# Designing a minibinder against a metal-sensing transcriptional repressor

The target was a metal-sensing transcriptional repressor from Cyanobacteriota. Its binding site was a mostly helical surface toward the C-terminal end, where a patch of nonpolar side chains lay among polar and charged ones.

Target sequence: MPTNNDNYHGGCSPVHSNESLKRIYNRLFRIEGYIREVKTMVAENHTCPEILVQLAVVRDTINQVSRLILDEHFNECIARVAHNSNLDKEIRELKSALDKFLP

Starting minibinder, 81 residues: NRRRRRRRRLPELAQSIGSILENGGSAEEFVSALRKFQKAINDVVAAAAAAADDDDDDDDDDDDDDEVNEAYRLLKRVLSQ

Predicted complex (target, then binder):
């Protein structure tokens, strides 16, 4: 059982709203399907340009998911600052999230 | 002579956050500026989605993604000062 709690450390709330969760999961569902399609295209010997077009769709959808998660992180940061959180800590966490989004 | 409502809002909003932090602004000022930046990002993304429905979208999508990414890079920079 890989039930380590390290994945959930950090003090950040999970994705909060049902709307945000749905948007993220819907994109993730699409990514899963797009990856399956890429695998099929490789197995059926589609041309490299055809496969690259489909991979571009995957990449763009991953970017959409990342932006949605970053947007929710901004919402969580705003809420924590409004509830008397340490501003310096929240600034450091925003930098960290942006570093991961834009390496 | 339509005043281009699309104006360079994102860089100015990111720089506003930096100015607030440099000048020792309140948490309330920081939150307000961050909300405005966030809304401006969402407006650019929404406008790109609408344009994709009306136009050949492949040309416009790349430009808007670059604008959004540049704004996030500027925000990262001002937060790192």
């Amino acid at each position: 059982m890989p039930t380590n709690n390290d994945n959930y450390h950090g003090g950040c709330s999970p994705v909060h709203s049902n709307e945000s969760l749905k948007r993220i999961y819907n994109r993730l569902f699409r990514i899963e399907g797009y990856i399956r399609e890429v695998k099929t295209m490789v197995a059926e010997n589609h041309t490299c340009p055809e496969i690259l077009v489909q991979l571009a769709v995957v990449r763009d959808t991953i970017n959409q998911v990342s932006r949605l998660i970053l947007d929710e992180h901004f919402n969580e940061c705003i809420a924590r600052v409004a509830h008397n959180s340490n501003l310096d800590k929240e600034i450091r966490e925003l930098k960290s999230a942006l570093d991961k989004f834009l390496p | 002579n339509r005043r281009r409502r699309r104006r360079r809002r994102l860089p100015e909003l990111a720089q506003s956050i930096g100015s607030i932090l440099e000048n020792g602004g309140s948490a309330e000022e920081f939150v307000s500026a961050l909300r405005k930046f966030q809304k401006a990002i969402n407006d650019v993304v929404a406008a790109a989605a609408a344009a994709a429905d009306d136009d050949d979208d492949d040309d416009d999508d790349d430009d808007d993604d670059d604008e959004v990414n540049e704004a996030y890079r500027l925000l990262k920079r001002v937060l790192s000062q």

All structures and outcomes described here were predicted by computation, and none was measured in an experiment.

In the starting design, binder helix 1 placed L21 against target I91. Helix 2 laid F30, V31, L34, R35 and F37 across target F74, I78, V81, L87, I91 and L94, while its Q38 and N42 hydrogen bonded to target D71. Helix 3 contributed N69, Y72, L75, K76 and L79, mainly along the target stretch from I91 to L102. Each design below carried substitutions in the parent, meaning the best binder design up to that point, and was compared with it.

1. V68L was expected to be a stronger binder than the starting design. In helix 3, valine had made no lasting contact with the target, whereas leucine rested against target R67. Arginine has a nonpolar stretch beneath its charged tip, and the longer leucine may have been able to reach it. This design became the parent.

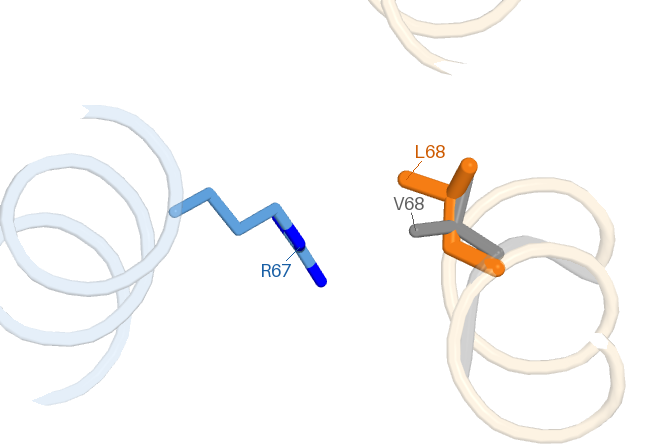
V68L beside target R67, with the old side chain in gray, the new one in orange and the target residue in blue. In every panel, a dashed line is a polar contact in that particular model; some don't hold up in repeat predictions, and the text doesn't count them.

2. L21G gave a design expected to be a weaker binder, and it was not kept. Leucine in helix 1 had lain against target I91, which glycine only grazed. Elsewhere, binder L34 gained contact with target L94, but binder F30 lost it, and binder L75 left target F74. Removing the side chain probably loosened the nonpolar packing, and glycine may also have made the helix less stable.

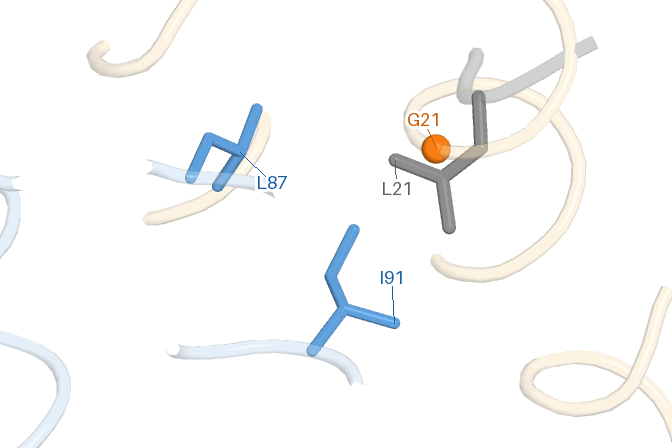
L21G near target L87 and I91.

3. With Y72W/R73N/K76Y, the design was expected to be a far weaker binder. All three positions lay in helix 3. W72 kept most of tyrosine's partners but lost target F74, and N73 still met target L102. Y76 touched a broader stretch of the target but gave up lysine's salt bridge to target D99. Binder F30 also lost target L94. Any of these losses could have mattered, and the parent was retained.

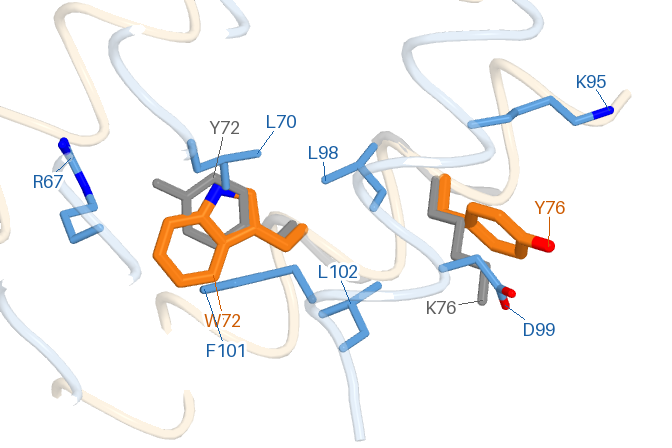
Y72W and K76Y among target R67, L70, K95, L98, D99, F101 and L102.

4. Q38E was expected to make a much weaker binder. From helix 2, glutamine had hydrogen bonded to the backbone and side chain of target D71 and to target N75, while leaning on target F74. Glutamate has nearly the same shape, but its charged side chain cannot donate a hydrogen bond, and it sat close to the equally negative D71. Lost bonds and charge repulsion were the likely causes, and Q38 stayed.

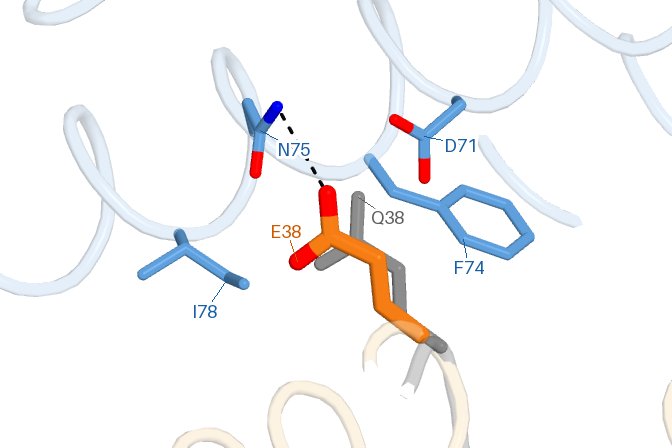
Q38E facing target D71, F74, N75 and I78.

5. D65E/Y72R/S80Y was also expected to be a far weaker binder and was discarded. In helix 3, E65 lost aspartate's salt bridge to target R67. R72 gave up tyrosine's contacts with target L70, F74, L98 and F101 and brought a positive charge near R67. Binder Q38 and N42 also lost hydrogen bonding to target D71, in Q38's case to the backbone. Y80 gained a hydrogen bond to target D99, apparently too little to compensate.

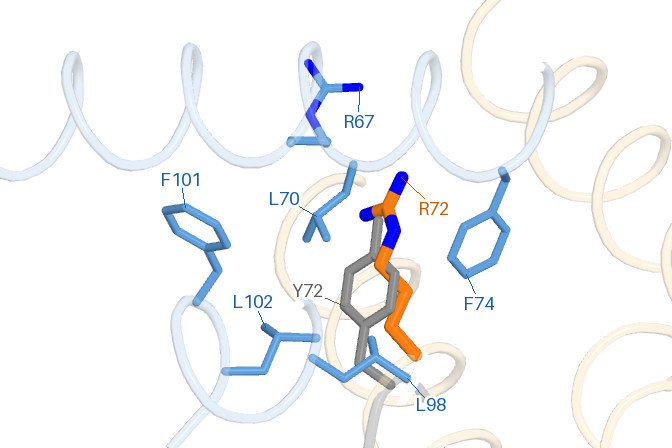
Y72R among target R67, L70, F74, L98, F101 and L102.

6. A much weaker binder was expected from V31I/Q38D/L68D, so the parent stood. The design could not be placed reliably on the target, leaving only the old contacts to reason from. Binder V31 had touched target I78 and V81, and binder L68 had touched target R67. Aspartate at binder position 38 would, like glutamate, put an acid near target D71, although its share of the effect was not isolated.

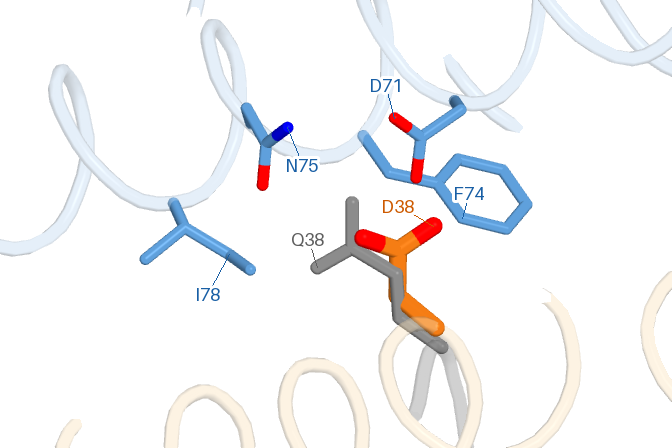
Q38D with target D71, F74, N75 and I78.

7. R35K/Q38P/D65E was expected to be a far weaker binder and was dropped. No trustworthy arrangement of the complex emerged. In the parent, R35 had lain on target I78 and D65 had paired with target R67. Proline could not supply Q38's hydrogen bonds and tends to disrupt helices, which made it a plausible, though unproven, cause.

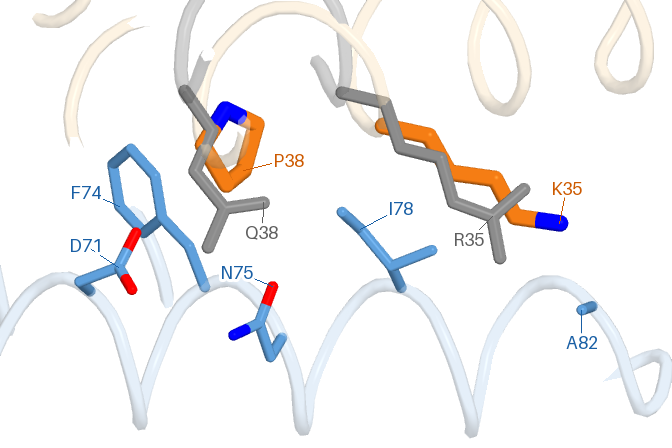
Q38P and R35K near target D71, F74, N75, I78 and A82.

8. For L21A/L34F/R35Y, the expectation was a much weaker binder. Its position on the target was uncertain, so new contacts could not be read. Alanine would shorten the side chain that had reached target I91, while two aromatic rings in helix 2 might crowd target F74 and I78, where binder L34 had fitted. None of the substitutions was carried forward.

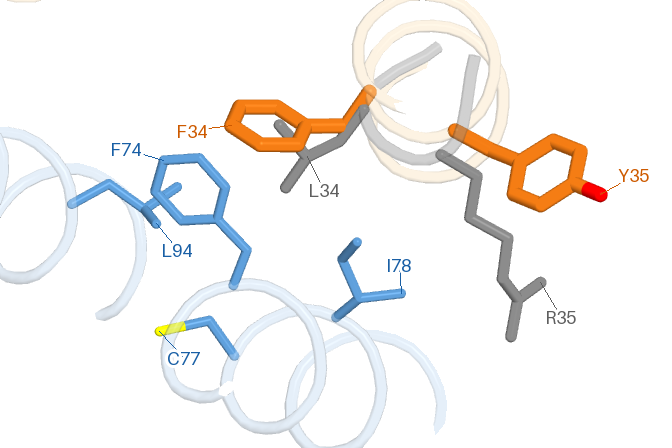
L34F and R35Y near target F74, C77, I78 and L94.

9. L21Y/L34A/R73N produced a design expected to be a far weaker binder. Y21 touched target D88 and I91, A34 still met target F74 and I78, and N73 only brushed target L102 and P103. Binder Y72 gained a hydrogen bond to target D71 as binder N42 lost its own, and binder F30 left target L94. Alanine may have filled the space poorly despite keeping leucine's neighbors, but the substitutions could not be judged separately. The parent remained.

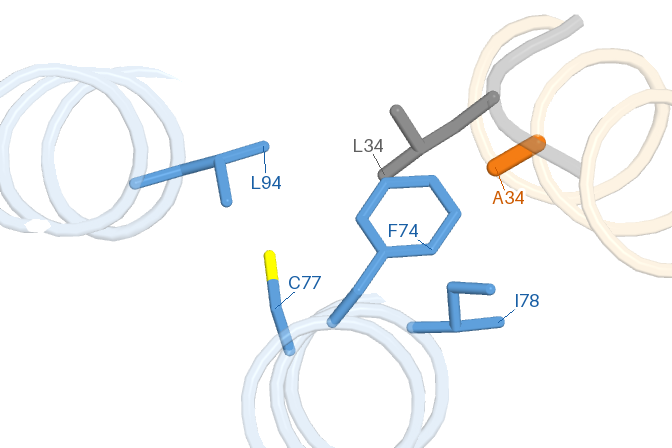
L34A opposite target F74, C77, I78 and L94.

10. L21N/Q38F/S80E was expected to be a much weaker binder and was set aside. There was no dependable model of its interface. Asparagine would offer a polar group to the nonpolar target I91, and phenylalanine could not reproduce glutamine's hydrogen bonds to target D71 and N75. Binder S80 had only skimmed target K95, so less seemed at stake there.

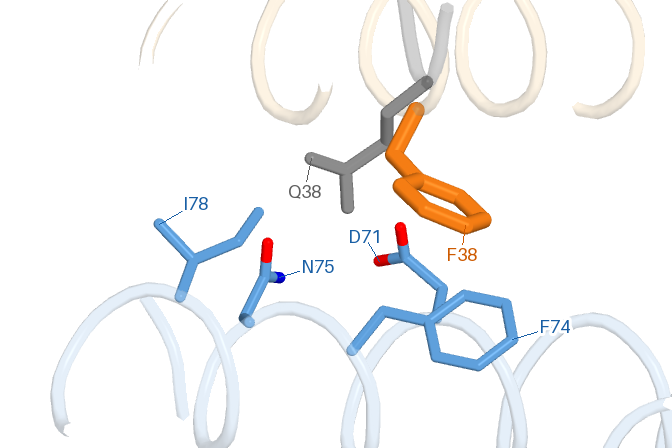
Q38F with target D71, F74, N75 and I78.

11. With P11L/A27S/K76R, the design was expected to be a stronger binder, and it became the parent, retaining V68L. R76 kept lysine's contact with target L98 and its salt bridge to target D99, and also lay against target L102. S27 in helix 2 made only glancing contacts, and position 11 in helix 1 had no steady contact before or after. The hydrogen bond from binder N42 to target D71 and the salt bridge from binder D65 to target R67 disappeared. Arginine's reach may have helped, as may removing a proline from a helix, but neither was tested alone.

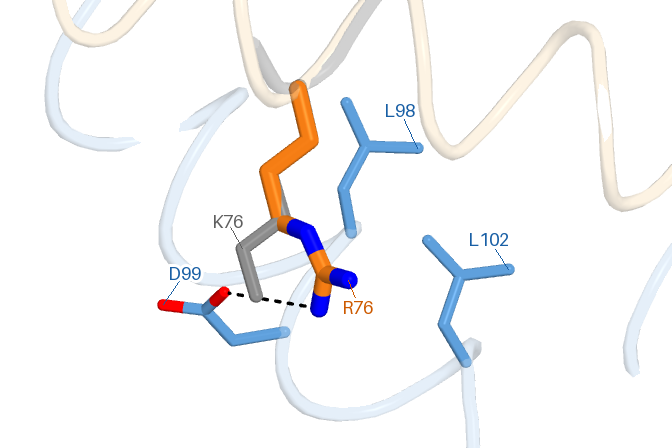
K76R beside target L98, D99 and L102.

12. Y72R alone was expected to be a far weaker binder than the new parent. Tyrosine had nestled among target L70, F74, L98, F101 and L102, whereas the arginine variant found no reliable placement. A flexible, charged side chain was probably a poor replacement for a ring in these nonpolar surroundings. This suggested that Y72R could have been enough to account for design 5, and Y72 was kept.

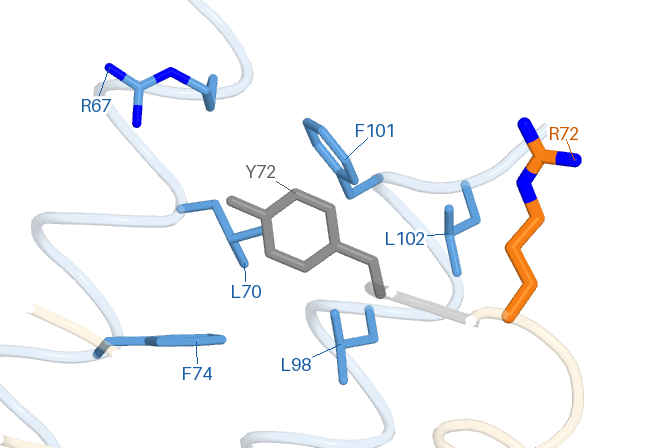
Y72R, with the variant laid onto the earlier design's pose, among target R67, L70, F74, L98, F101 and L102.

13. V31A/V45E/D65N was expected to bind about as well as the parent, which stayed in place. A31 still touched target V81. In helix 2, E45 replaced valine's packing against target R67 with a salt bridge. N65 hydrogen bonded to the same arginine, where aspartate had sat near the like charge of target D60. These attractive pairings brought no clear gain, perhaps because water competes well for polar groups at the edge of an interface.

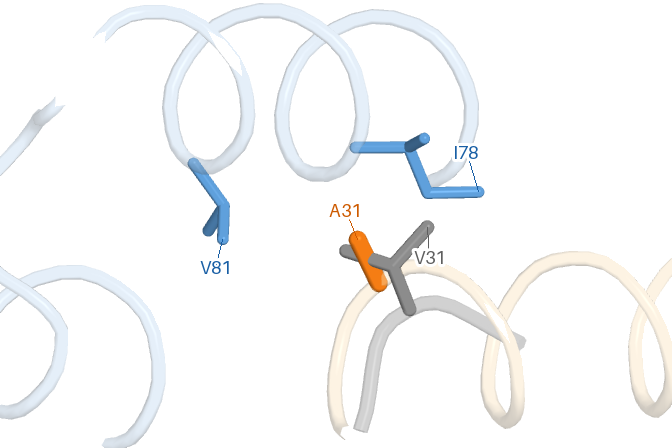
V31A near target I78 and V81.

14. R35I/R73D/L75S gave a design expected to be a much weaker binder, and it was not adopted. Its bound arrangement was unresolved. In the parent, R35 had touched target I78, R73 target L102, and L75 target F74 and L98. A small, polar serine would probably leave that last pair poorly covered, though the other substitutions, which removed two positive charges and added a negative one, could also have contributed.

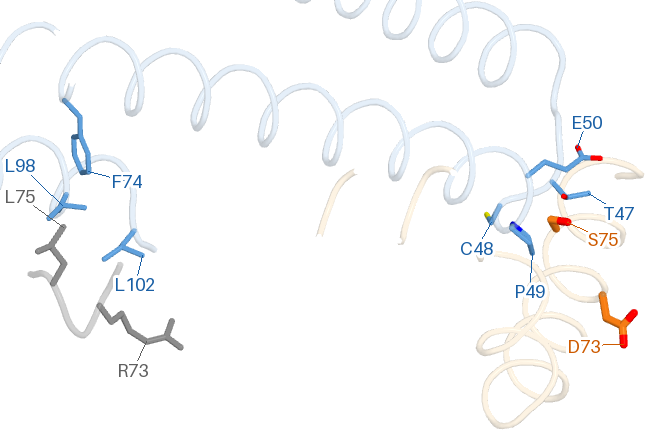
L75S and R73D, with the variant laid onto the earlier design's pose, shown with target residues including E50, F74, L98 and L102.

15. V31A by itself left the expected binding essentially unchanged. Valine had rested on target V81, while alanine only grazed target I78 and V81. The neighboring binder residue F30 gained contact with V81 and may have made up the difference. The parent kept its valine.

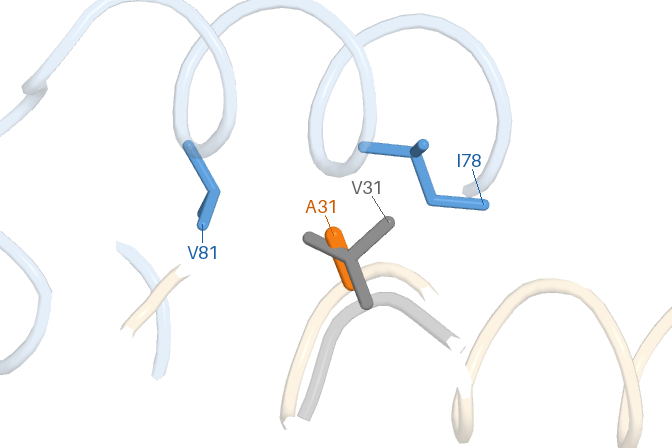
V31A opposite target I78 and V81.

16. D65N was expected to be neither a stronger nor a weaker binder and was not retained. It removed a negative charge near target D60, leaving an asparagine in faint contact with target N63. The apparent repulsion in the parent had therefore probably cost little.

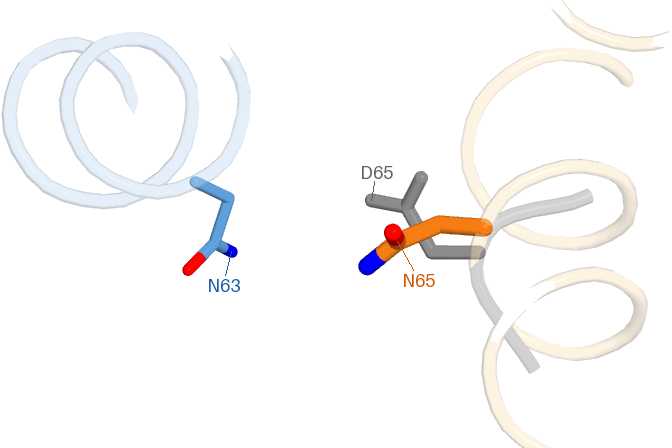
D65N beside target N63.

17. With D61P, predicted binding stayed about the same, and the parent was unchanged. Aspartate in helix 3 had no persistent target contact, and proline just brushed target D60. Proline often disturbs a helix, but this position may have been far enough from the main contacts to tolerate it.

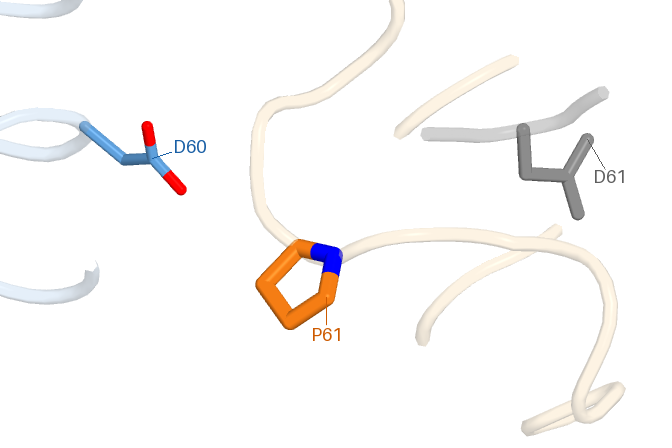
D61P near target D60, with the old binder laid onto the new pose.

18. I20V was expected to be a binder of similar strength to the parent and was not carried forward. Neither side chain at this helix 1 position made steady contact with the target, so trimming one carbon presumably left the interface much as it was.

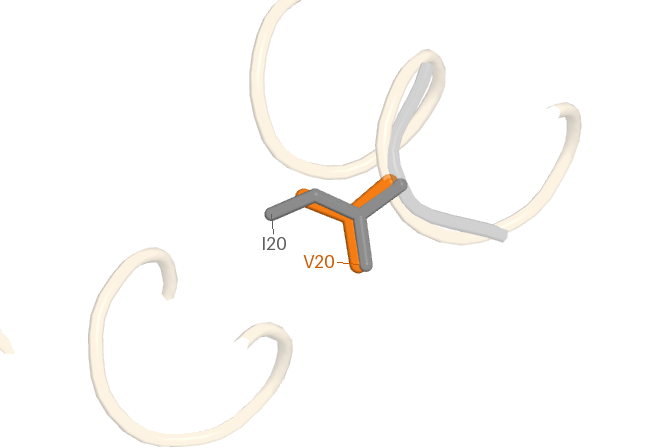
I20V, with no target residue close enough to be drawn.

The best design overall was design 11. It carried P11L/A27S/V68L/K76R and was expected to be a stronger binder than the starting design, with a confidently predicted interface.

Final sequence: NRRRRRRRRLLELAQSIGSILENGGSSEEFVSALRKFQKAINDVVAAAAAAADDDDDDDDDDDDDDELNEAYRLLRRVLSQ

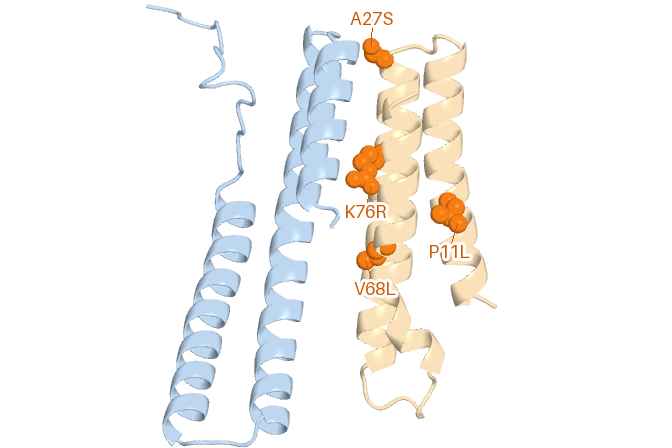
The whole final complex, with the target in pale blue, the binder in pale orange and side chains that differ from the start as orange spheres.

For this target, the predictions favored broad nonpolar packing supported by a few well-placed polar groups. The clearest evidence came from single substitutions. Binder position 38 favored glutamine, a neutral hydrogen-bonding partner for target D71 and N75. Position 72 favored tyrosine, seated among target L70, F74, L98, F101 and L102, and position 21 favored leucine over glycine against target I91. Binder F30, L34, F37, L75 and L79 completed the nonpolar face, although their individual contributions were not isolated.

Leucine was preferred to valine at binder position 68, even though its contact with target R67 was not a feature of the final interface. At binder position 76, the favored designs had a long, positive side chain paired with target D99, with arginine arriving alongside two other substitutions. Binder positions 20, 31, 45, 61 and 65 each tolerated a change without clear benefit.

The predictions argued against an acid at binder position 38, arginine at 72 and removal of the side chain at 21. More tentatively, because the evidence came from combined substitutions, they also disfavored resizing binder L34, making binder L75 small and polar, or trading the salt bridge with target D99 for extra aromatic bulk.